# Changing a two-helix minibinder against an Rpp14/Pop5 family protein

The starting design is a 68-residue minibinder with two helices. Its target is an Rpp14/Pop5 family protein, and the modelling finds no reliable way to seat one on the other.

Target sequence: MTLNKQKFRYISVYFPDYSSFGSEYFFKEFSSKYVELFGSIEFSNSLCRIIKNREPINDLLILKCKLDSVASALVSLYLLNHKSIVVSISGTIRQVKKKSHIFRSNFCESSLSSTKL

Starting binder: SSMSSDIDDIIDIILALILYERGQRLAEEFEKELKKNEKKGSKEERQKLAKKYVKEFEEIIEEIEANG

Folding the sequences together gives this model.
Amino acid sequence: MTLNKQKFRYISVYFPDYSSFGSEYFFKEFSSKYVELFGSIEFSNSLCRIIKNREPINDLLILKCKLDSVASALVSLYLLNHKSIVVSISGTIRQVKKKSHIFRSNFCESSLSSTKL
Amino acid sequence: SSMSSDIDDIIDIILALILYERGQRLAEEFEKELKKNEKKGSKEERQKLAKKYVKEFEEIIEEIEANG
Repeated sequence: MTLNKQKFRYISVYFPDYSSFGSEYFFKEFSSKYVELFGSIEFSNSLCRIIKNREPINDLLILKCKLDSVASALVSLYLLNHKSIVVSISGTIRQVKKKSHIFRSNFCESSLSSTKL
Repeated sequence: SSMSSDIDDIIDIILALILYERGQRLAEEFEKELKKNEKKGSKEERQKLAKKYVKEFEEIIEEIEANG
């Protein structure tokens, strides 16, 4: 029983340059690449947006877009000049936040416990 | 949460990282083919090429969603 409505996906992206550039810069670069590859009409229809997070996870952002546009969004993300890593894609923001925390805890933060000068 | 649940989530992240590397190589191939076809190809050839790679990325998306 499928509802006839737009479906969205949330994409968790690790952007290690986030603290230097921020989400607005990231989205500008992302949208520019998307438009270059697929055109401005396709981008407008994708409804791509950065989701503002009350509890930000360092260097991780959440991109929301229509389900039909996820593949184009991924291509655009992979072709950005600044390297970024897709961590998770889900139909719920709670699931992508959960995976983002696990990624940070296991692949980003575990090496910091030994940092000494 | 249980130990097996935490391990499953970690495995899902590792699989996503593997799919990311696969996706990066695919995107680089796509970019190379786009550059070859900008001088010779029509808009129709570019659209056909984009649809080919979008389908391959849809496979990566389904694998990531299955893990997440």

All structures and binding outcomes here are computed, not measured. Each step changes the incumbent, the best binder so far, and is judged against it.

## Step 1: Y20R + E28K

Predicted binding with Y20R + E28K holds about level. Both changes make the first helix more positive, but the binder still has no dependable placement, so there are no contacts to interpret. The starting design remains the incumbent.

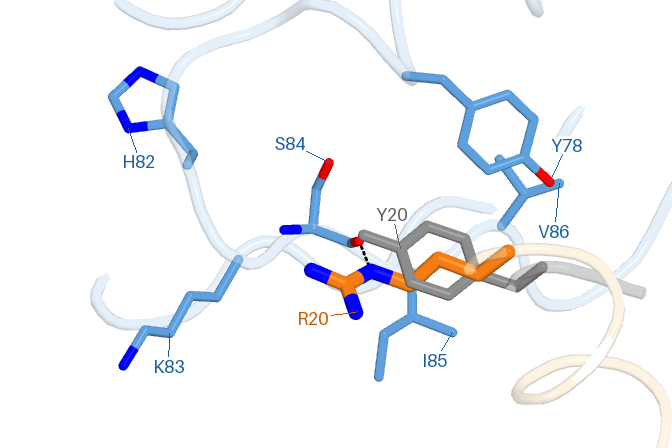
Y20R near target Tyr78 and His82 to Val86, with the old side chain gray, the new one orange and target residues blue. Only one of the repeated predictions is pictured each time, with dashes for its possible hydrogen bonds; the description keeps to bonds found in a majority of the models.

## Step 2: Q24W + E31I + E65L

The prediction for Q24W + E31I + E65L is that binding is down. Three polar side chains become hydrophobic, yet the placement stays uncertain and cannot explain the loss. The changes are dropped.

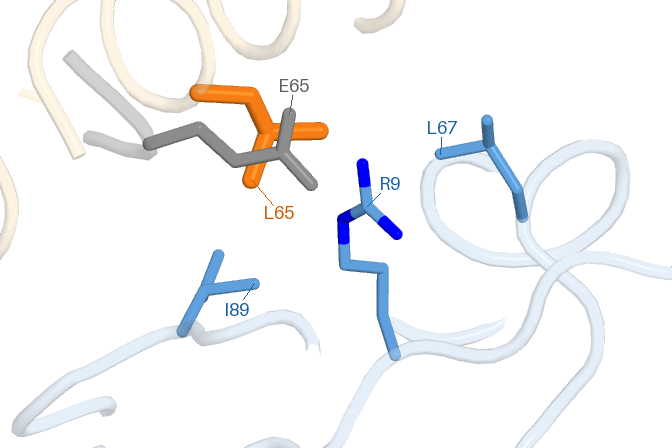
E65L with target Arg9, Leu67 and Ile89.

## Step 3: F57M + G68Q

Modelled binding after F57M + G68Q improves greatly, and the binder now takes a definite pose. Met57, on its second helix, lies against target Ala71, Leu74, Val75 and Tyr78, while Gln68, at its tail, only grazes target Ile89.

Flexible methionine may fit this hydrophobic patch better than a rigid ring, although the paired changes cannot be credited separately. Both enter the incumbent.

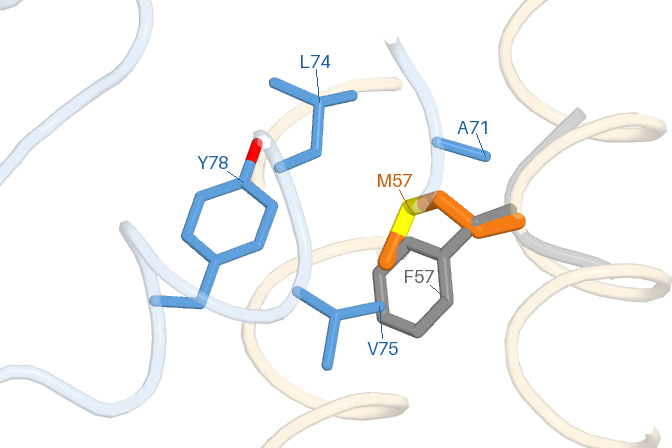
F57M with target Ala71, Leu74, Val75 and Tyr78.

## Step 4: D9N + E65R

D9N + E65R modifies the binder, and its predicted affinity falls sharply. In the incumbent, Asp9 on the first helix rests on target Ile102, and Glu65 on the second forms a salt bridge with target Arg9. The variant has no reliable pose. Its added net positive charge may suit this basic part of the target poorly, and it is discarded.

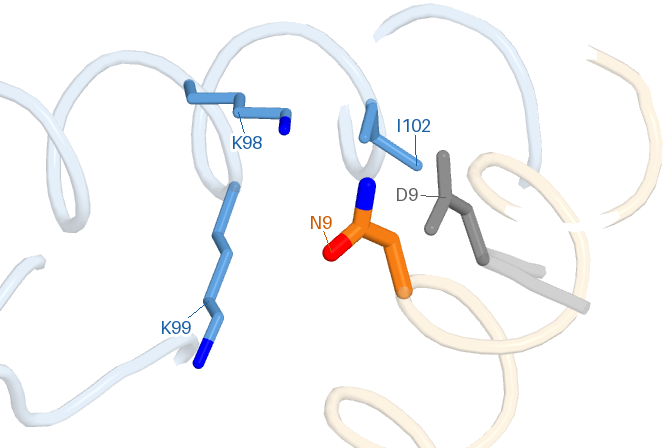
D9N with target Lys98, Lys99 and Ile102.

## Step 5: A27L + F30I

The computed outcome of A27L + F30I is a large loss of binding. On the binder's first helix, Ala27 sits against target Tyr78 and Leu79, and Phe30 covers target Leu37, Val75 and Leu79. With the changes, the pose becomes uncertain. Leucine may crowd a tight spot, or isoleucine may fail to fill the ring's space. Neither is kept.

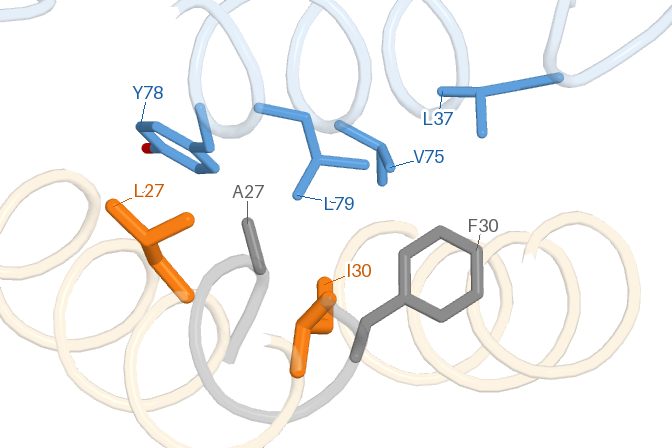
A27L + F30I with target Leu37, Val75, Tyr78 and Leu79.

## Step 6: I7V + E58R

When you put I7V + E58R into the binder, predicted affinity falls. Binder position 7 makes no lasting contact in either form. Glu58 leans on target Ala71, whereas arginine only brushes Ala71 and Asp68, and binder Phe30 loses target Leu79. Looser packing may be the cost. The incumbent stands.

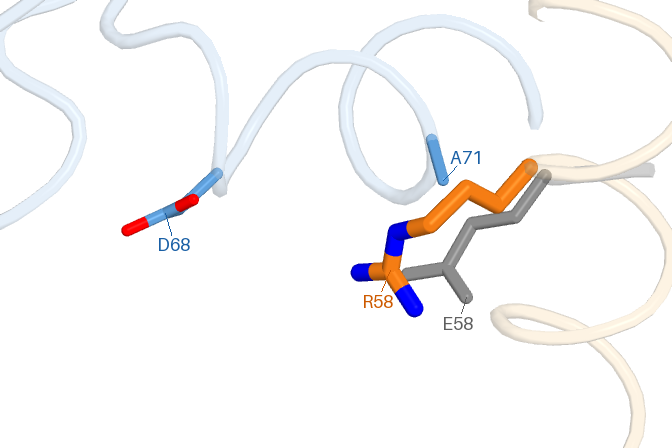
E58R with target Asp68 and Ala71.

## Step 7: Y20K

Predicted binding with Y20K worsens. Tyr20, on the binder's first helix, lies along the target strand from Val86 to Ile89, with hydrogen bonds involving backbone atoms to target Tyr78 and Ile89. Lysine instead meets target Ile85 and Leu117. The pose shifts, and binder Ile10 and Ile13 lose contacts. A broad ring probably covers this surface better than a thin, charged chain, and Tyr20 stays.

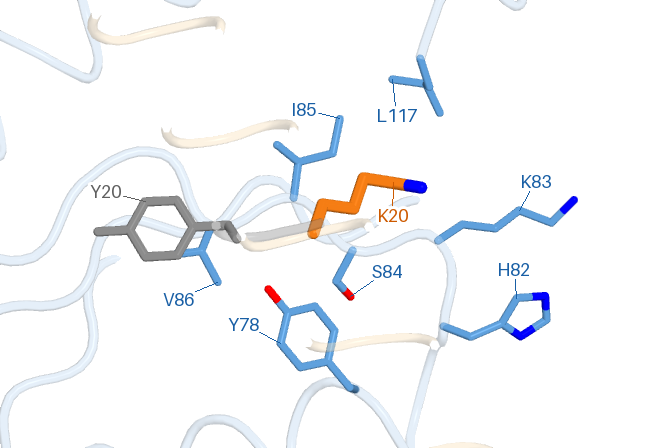
Y20K with target Tyr78, His82 to Val86, and Leu117.

## Step 8: A50R

The prediction for A50R is that binding is up. Alanine, on the second helix, touches target Phe38. Arginine keeps that contact and adds a hydrogen bond to the backbone of target Leu37. Its length plausibly lets it pack against the ring while offering a donor to a backbone carbonyl. Other contacts rearrange, with binder Phe30 gaining target Phe38 and leaving Leu79. Arg50 is carried forward.

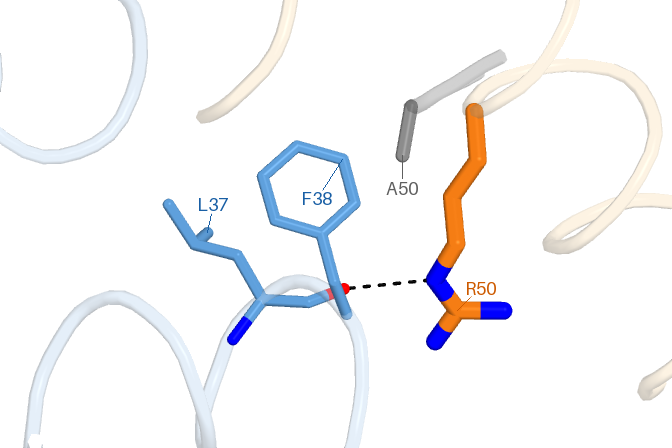
A50R with target Leu37 and Phe38.

## Step 9: A27D + V54K

Modelled binding after A27D + V54K deteriorates severely. Binder Ala27 nestles among target Val75, Tyr78 and Leu79, and binder Val54 meets target Phe38. The variant has no settled pose. Burying a charge without a partner is costly, which probably matters at one or both sites. Both changes are dropped.

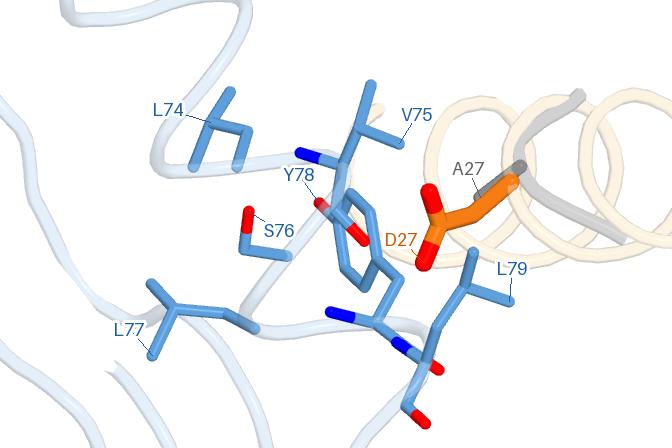
A27D laid onto the incumbent's pose, with target Leu74 to Leu79.

## Step 10: A16M + I64W

With A16M + I64W in place, the binder's predicted affinity rises. Its Ala16 only skims target Val87, and its Ile64 has no stable contact. Now Met16 reaches target Val86, Val87 and Ile89 from the first helix, and Trp64 reaches Ile89 from the second.

Larger hydrophobic side chains seem to close a gap over the strand, though their shares are unknown. Binder Asp9 also gains a salt bridge to target Lys99, while binder Glu65 loses its bridge to target Arg9. Both changes join the incumbent.

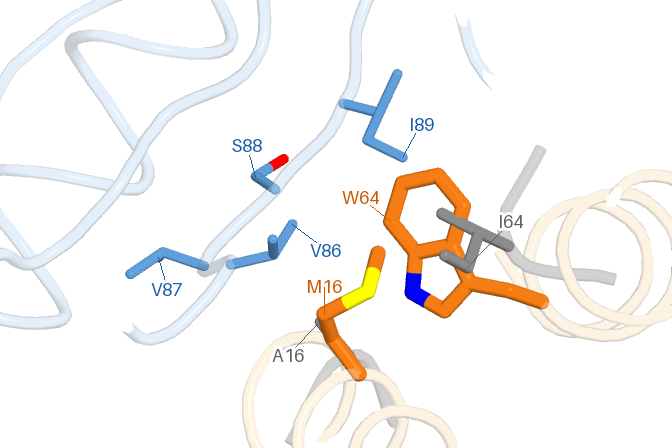
A16M + I64W with target Val86, Val87, Ser88 and Ile89.

## Step 11: I10S

The computed outcome of I10S is a large loss of binding. Ile10, early in the binder's first helix, presses on target Asn106 and Phe107. Serine scarcely reaches Asn106, and binder Asp9 loses its salt bridges to target Lys98 and Lys99. The hydrophobic side chain may steady this end of the helix, and it is retained.

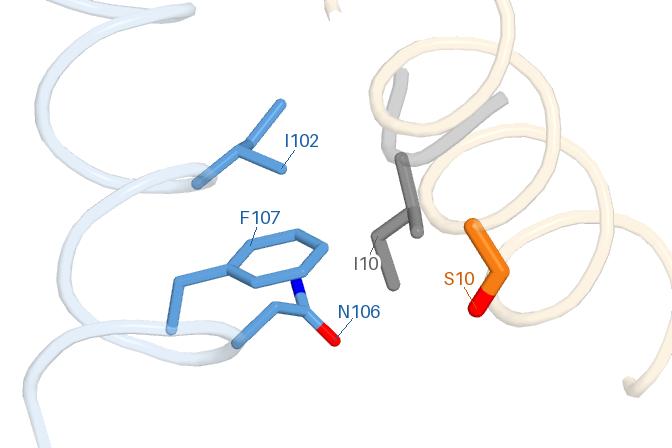
I10S with target Ile102, Asn106 and Phe107.

## Step 12: L19M + F30V

When you introduce L19M + F30V, expected affinity falls steeply. Binder position 19 goes from no regular contact to a glancing one with target Tyr78 and Ile89. Binder Phe30 spans target Leu37, Phe38 and Val75, while valine holds none of them. Losing the ring is the likelier cause, though it is not isolated. The incumbent is unchanged.

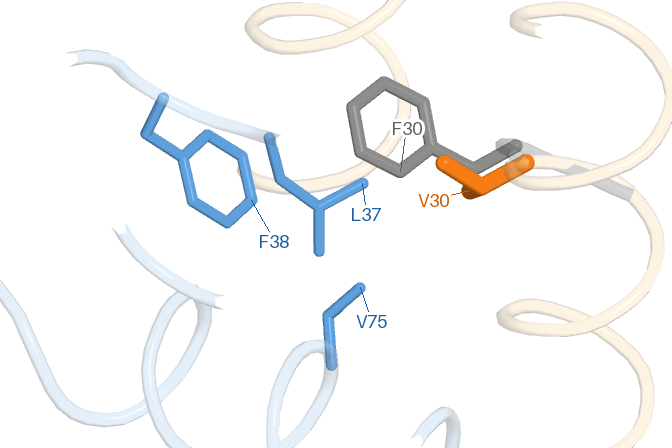
F30V with target Leu37, Phe38 and Val75.

## Step 13: I10N

Predicted binding with I10N worsens. Asparagine gives up isoleucine's packing against target Asn106 and Phe107, and binder Asp9 trades its lysine salt bridges for a hydrogen bond to Asn106. The loss is milder than with serine, but both results suggest a preference for nonpolar bulk. Ile10 stays.

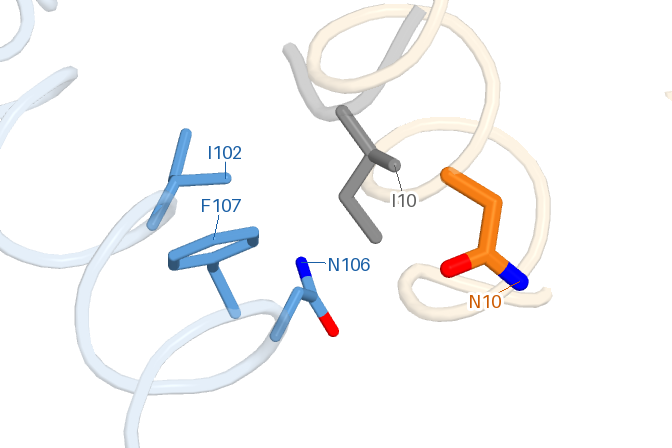
I10N with target Ile102, Asn106 and Phe107.

## Step 14: D9E + F30V

The prediction for D9E + F30V is that binding is far down. In the incumbent, Asp9 pairs with target Lys98 and Lys99, and Phe30 covers target Leu37, Phe38 and Val75. The variant cannot be placed reliably and is discarded. Glutamate preserves the charge, so suspicion falls again on F30V, although the longer acid may contribute.

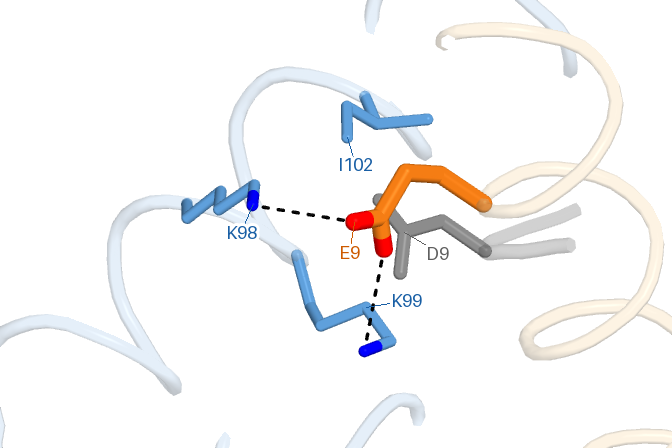
D9E with target Lys98, Lys99 and Ile102.

## Step 15: V54L

Modelled binding after V54L deteriorates. Leucine keeps valine's contact with target Phe38 and adds target Ala71 and Ser72. However, binder Phe30 and Leu34 lose target Leu37, and binder Ile13 loses target Val87. Extra bulk under the second helix may lift the first away, so a local gain can mislead. Val54 remains.

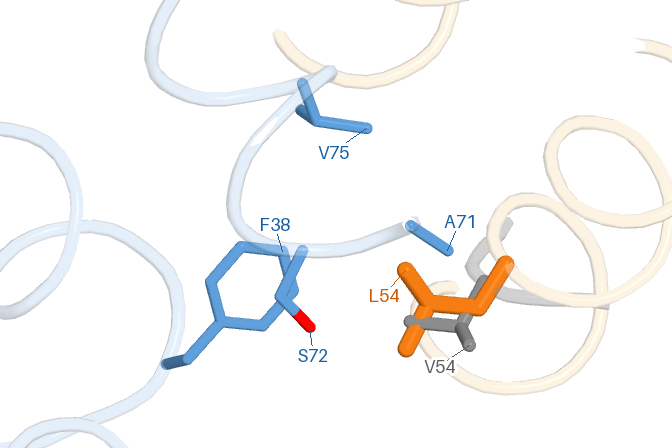
V54L with target Phe38, Ala71, Ser72 and Val75.

## Step 16: R50Q + M57F

R50Q + M57F modifies the second helix, and predicted affinity falls. Glutamine preserves arginine's contacts with target Leu37 and Phe38. Phenylalanine keeps target Ala71, Val75 and Tyr78 but misses Leu74, and the binder's distant Asp9 and Ile10 lose contacts too. This fits a preference for methionine at 57, though the lost charge at 50 could also matter. Neither change is kept.

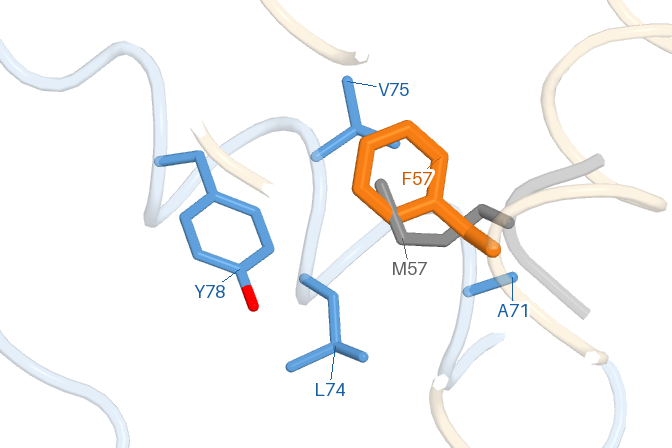
M57F with target Ala71, Leu74, Val75 and Tyr78.

## Step 17: S5M + M16A + E65M

The computed outcome of S5M + M16A + E65M is an improvement in binding. Binder positions 5, in the opening loop, and 65 go from no lasting contact to light touches on target Asn106 and Ile89 respectively. Ala16 surrenders methionine's strand packing and just skims target Ile85 and Val86.

Elsewhere, binder Ile13, Leu19 and Tyr20 gain target Asn106, Val86 and Lys83 respectively, while binder Asp9 loses its salt bridges. The first helix may be reseating, but the contacts do not clearly explain the gain. All three changes are carried forward.

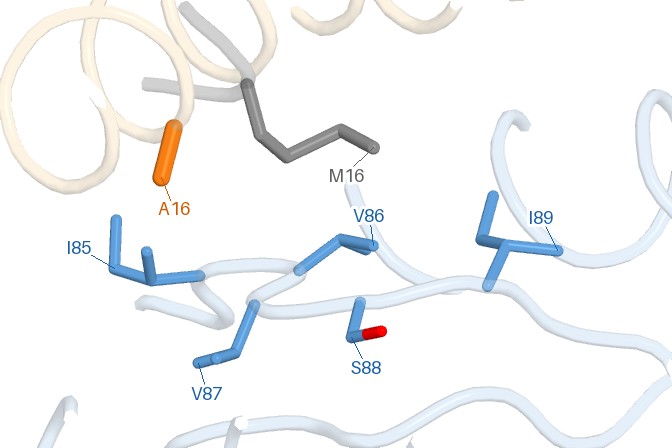
M16A with target Ile85 to Ile89.

## Step 18: Y20A + E31Y

When you put Y20A + E31Y into the binder, predicted affinity falls. Its Tyr20 covers target Tyr78, Lys83, Ser84 and Ile85, whereas alanine keeps only Tyr78. Binder Glu31 bridges to target Lys33 but sits near the like-charged target Glu36. Tyrosine instead hydrogen-bonds to Glu36, adds target Leu37 and keeps Leu79. These gains apparently fail to repay the lost ring, the lost bridge or both. The incumbent stands.

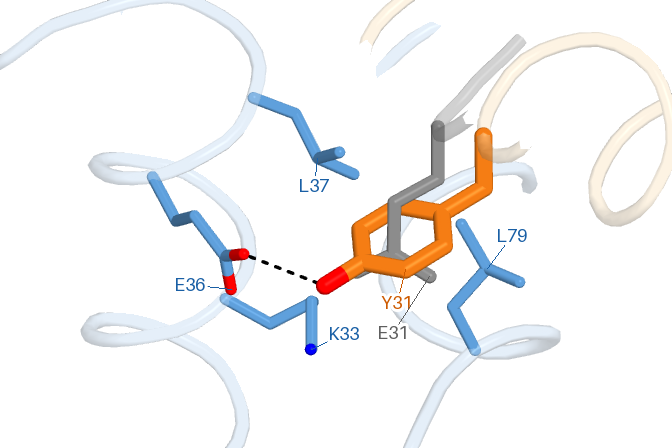
E31Y with target Lys33, Glu36, Leu37 and Leu79.

## Step 19: Q24K + L34V

Predicted binding with Q24K + L34V worsens greatly. On the binder's first helix, Gln24 grazes target Tyr78, whereas lysine lies against it and hydrogen-bonds to its backbone. Binder Leu34 reaches target Leu37, which valine does not. Valine's shorter reach and poorer fit in helices may be responsible, as may the added positive charge. Both changes are dropped.

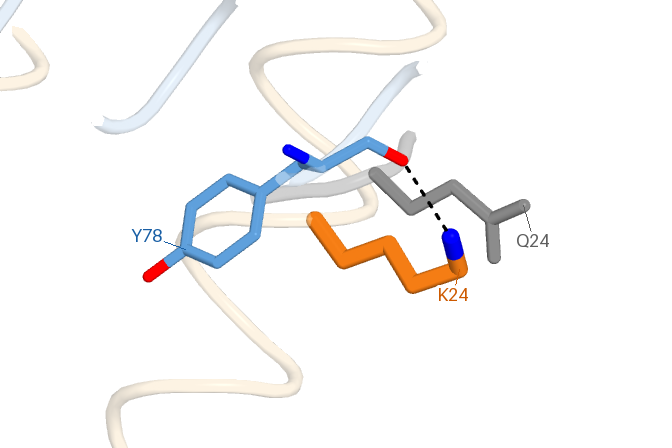
Q24K with target Tyr78.

## The final design

The best design is the incumbent from step 17: SSMSMDIDDIIDIILALILYERGQRLAEEFEKELKKNEKKGSKEERQKLRKKYVKEMEEIIEEWMANQ

It carries S5M + A50R + F57M + I64W + E65M + G68Q, with position 16 back at alanine. It has a well-defined modelled interface and is predicted to bind far better than the start.

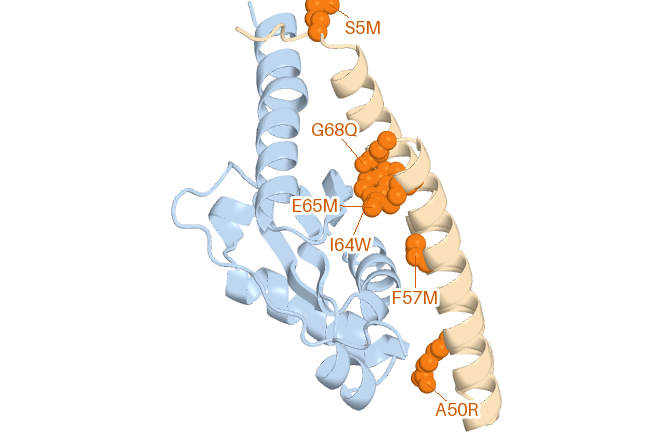
The final complex, with the target pale blue, the binder pale orange and side chains that differ from the start as orange spheres.

## What this target wants

The predictions favor closely fitted hydrophobic packing over target Leu37, Phe38 and the helix face from Ala71 to Leu79. The binder supplies a small Ala27, an aromatic Phe30, a compact Val54 and a flexible Met57, supported by Leu34 and Ile61. At the edge, they favor a long hydrogen-bond donor, Arg50, reaching the target backbone. Among these positions, only 50 and 54 are tested alone.

Around the target strand from Ile85 to Ile89, the favored design places the aromatic Tyr20 and Trp64, along with Leu19. Binder position 16 appears in improved designs as both methionine and alanine. Toward target Phe103, Asn106 and Phe107, the predictions favor nonpolar binder residues: Ile13 carries the final contacts, and Ile10, though not among them, tolerates neither polar replacement tried. Binder Asp12 and Glu31 add salt bridges to target Lys99 and Lys33, although individual bridges come and go even as designs improve.

The changes to avoid, by these predictions, are charges in the hydrophobic center, extra bulk at binder positions 27 or 54, loss of the rings at 20 or 30, and shortening at 34. A new contact appears to help only when the rest of the interface stays well seated.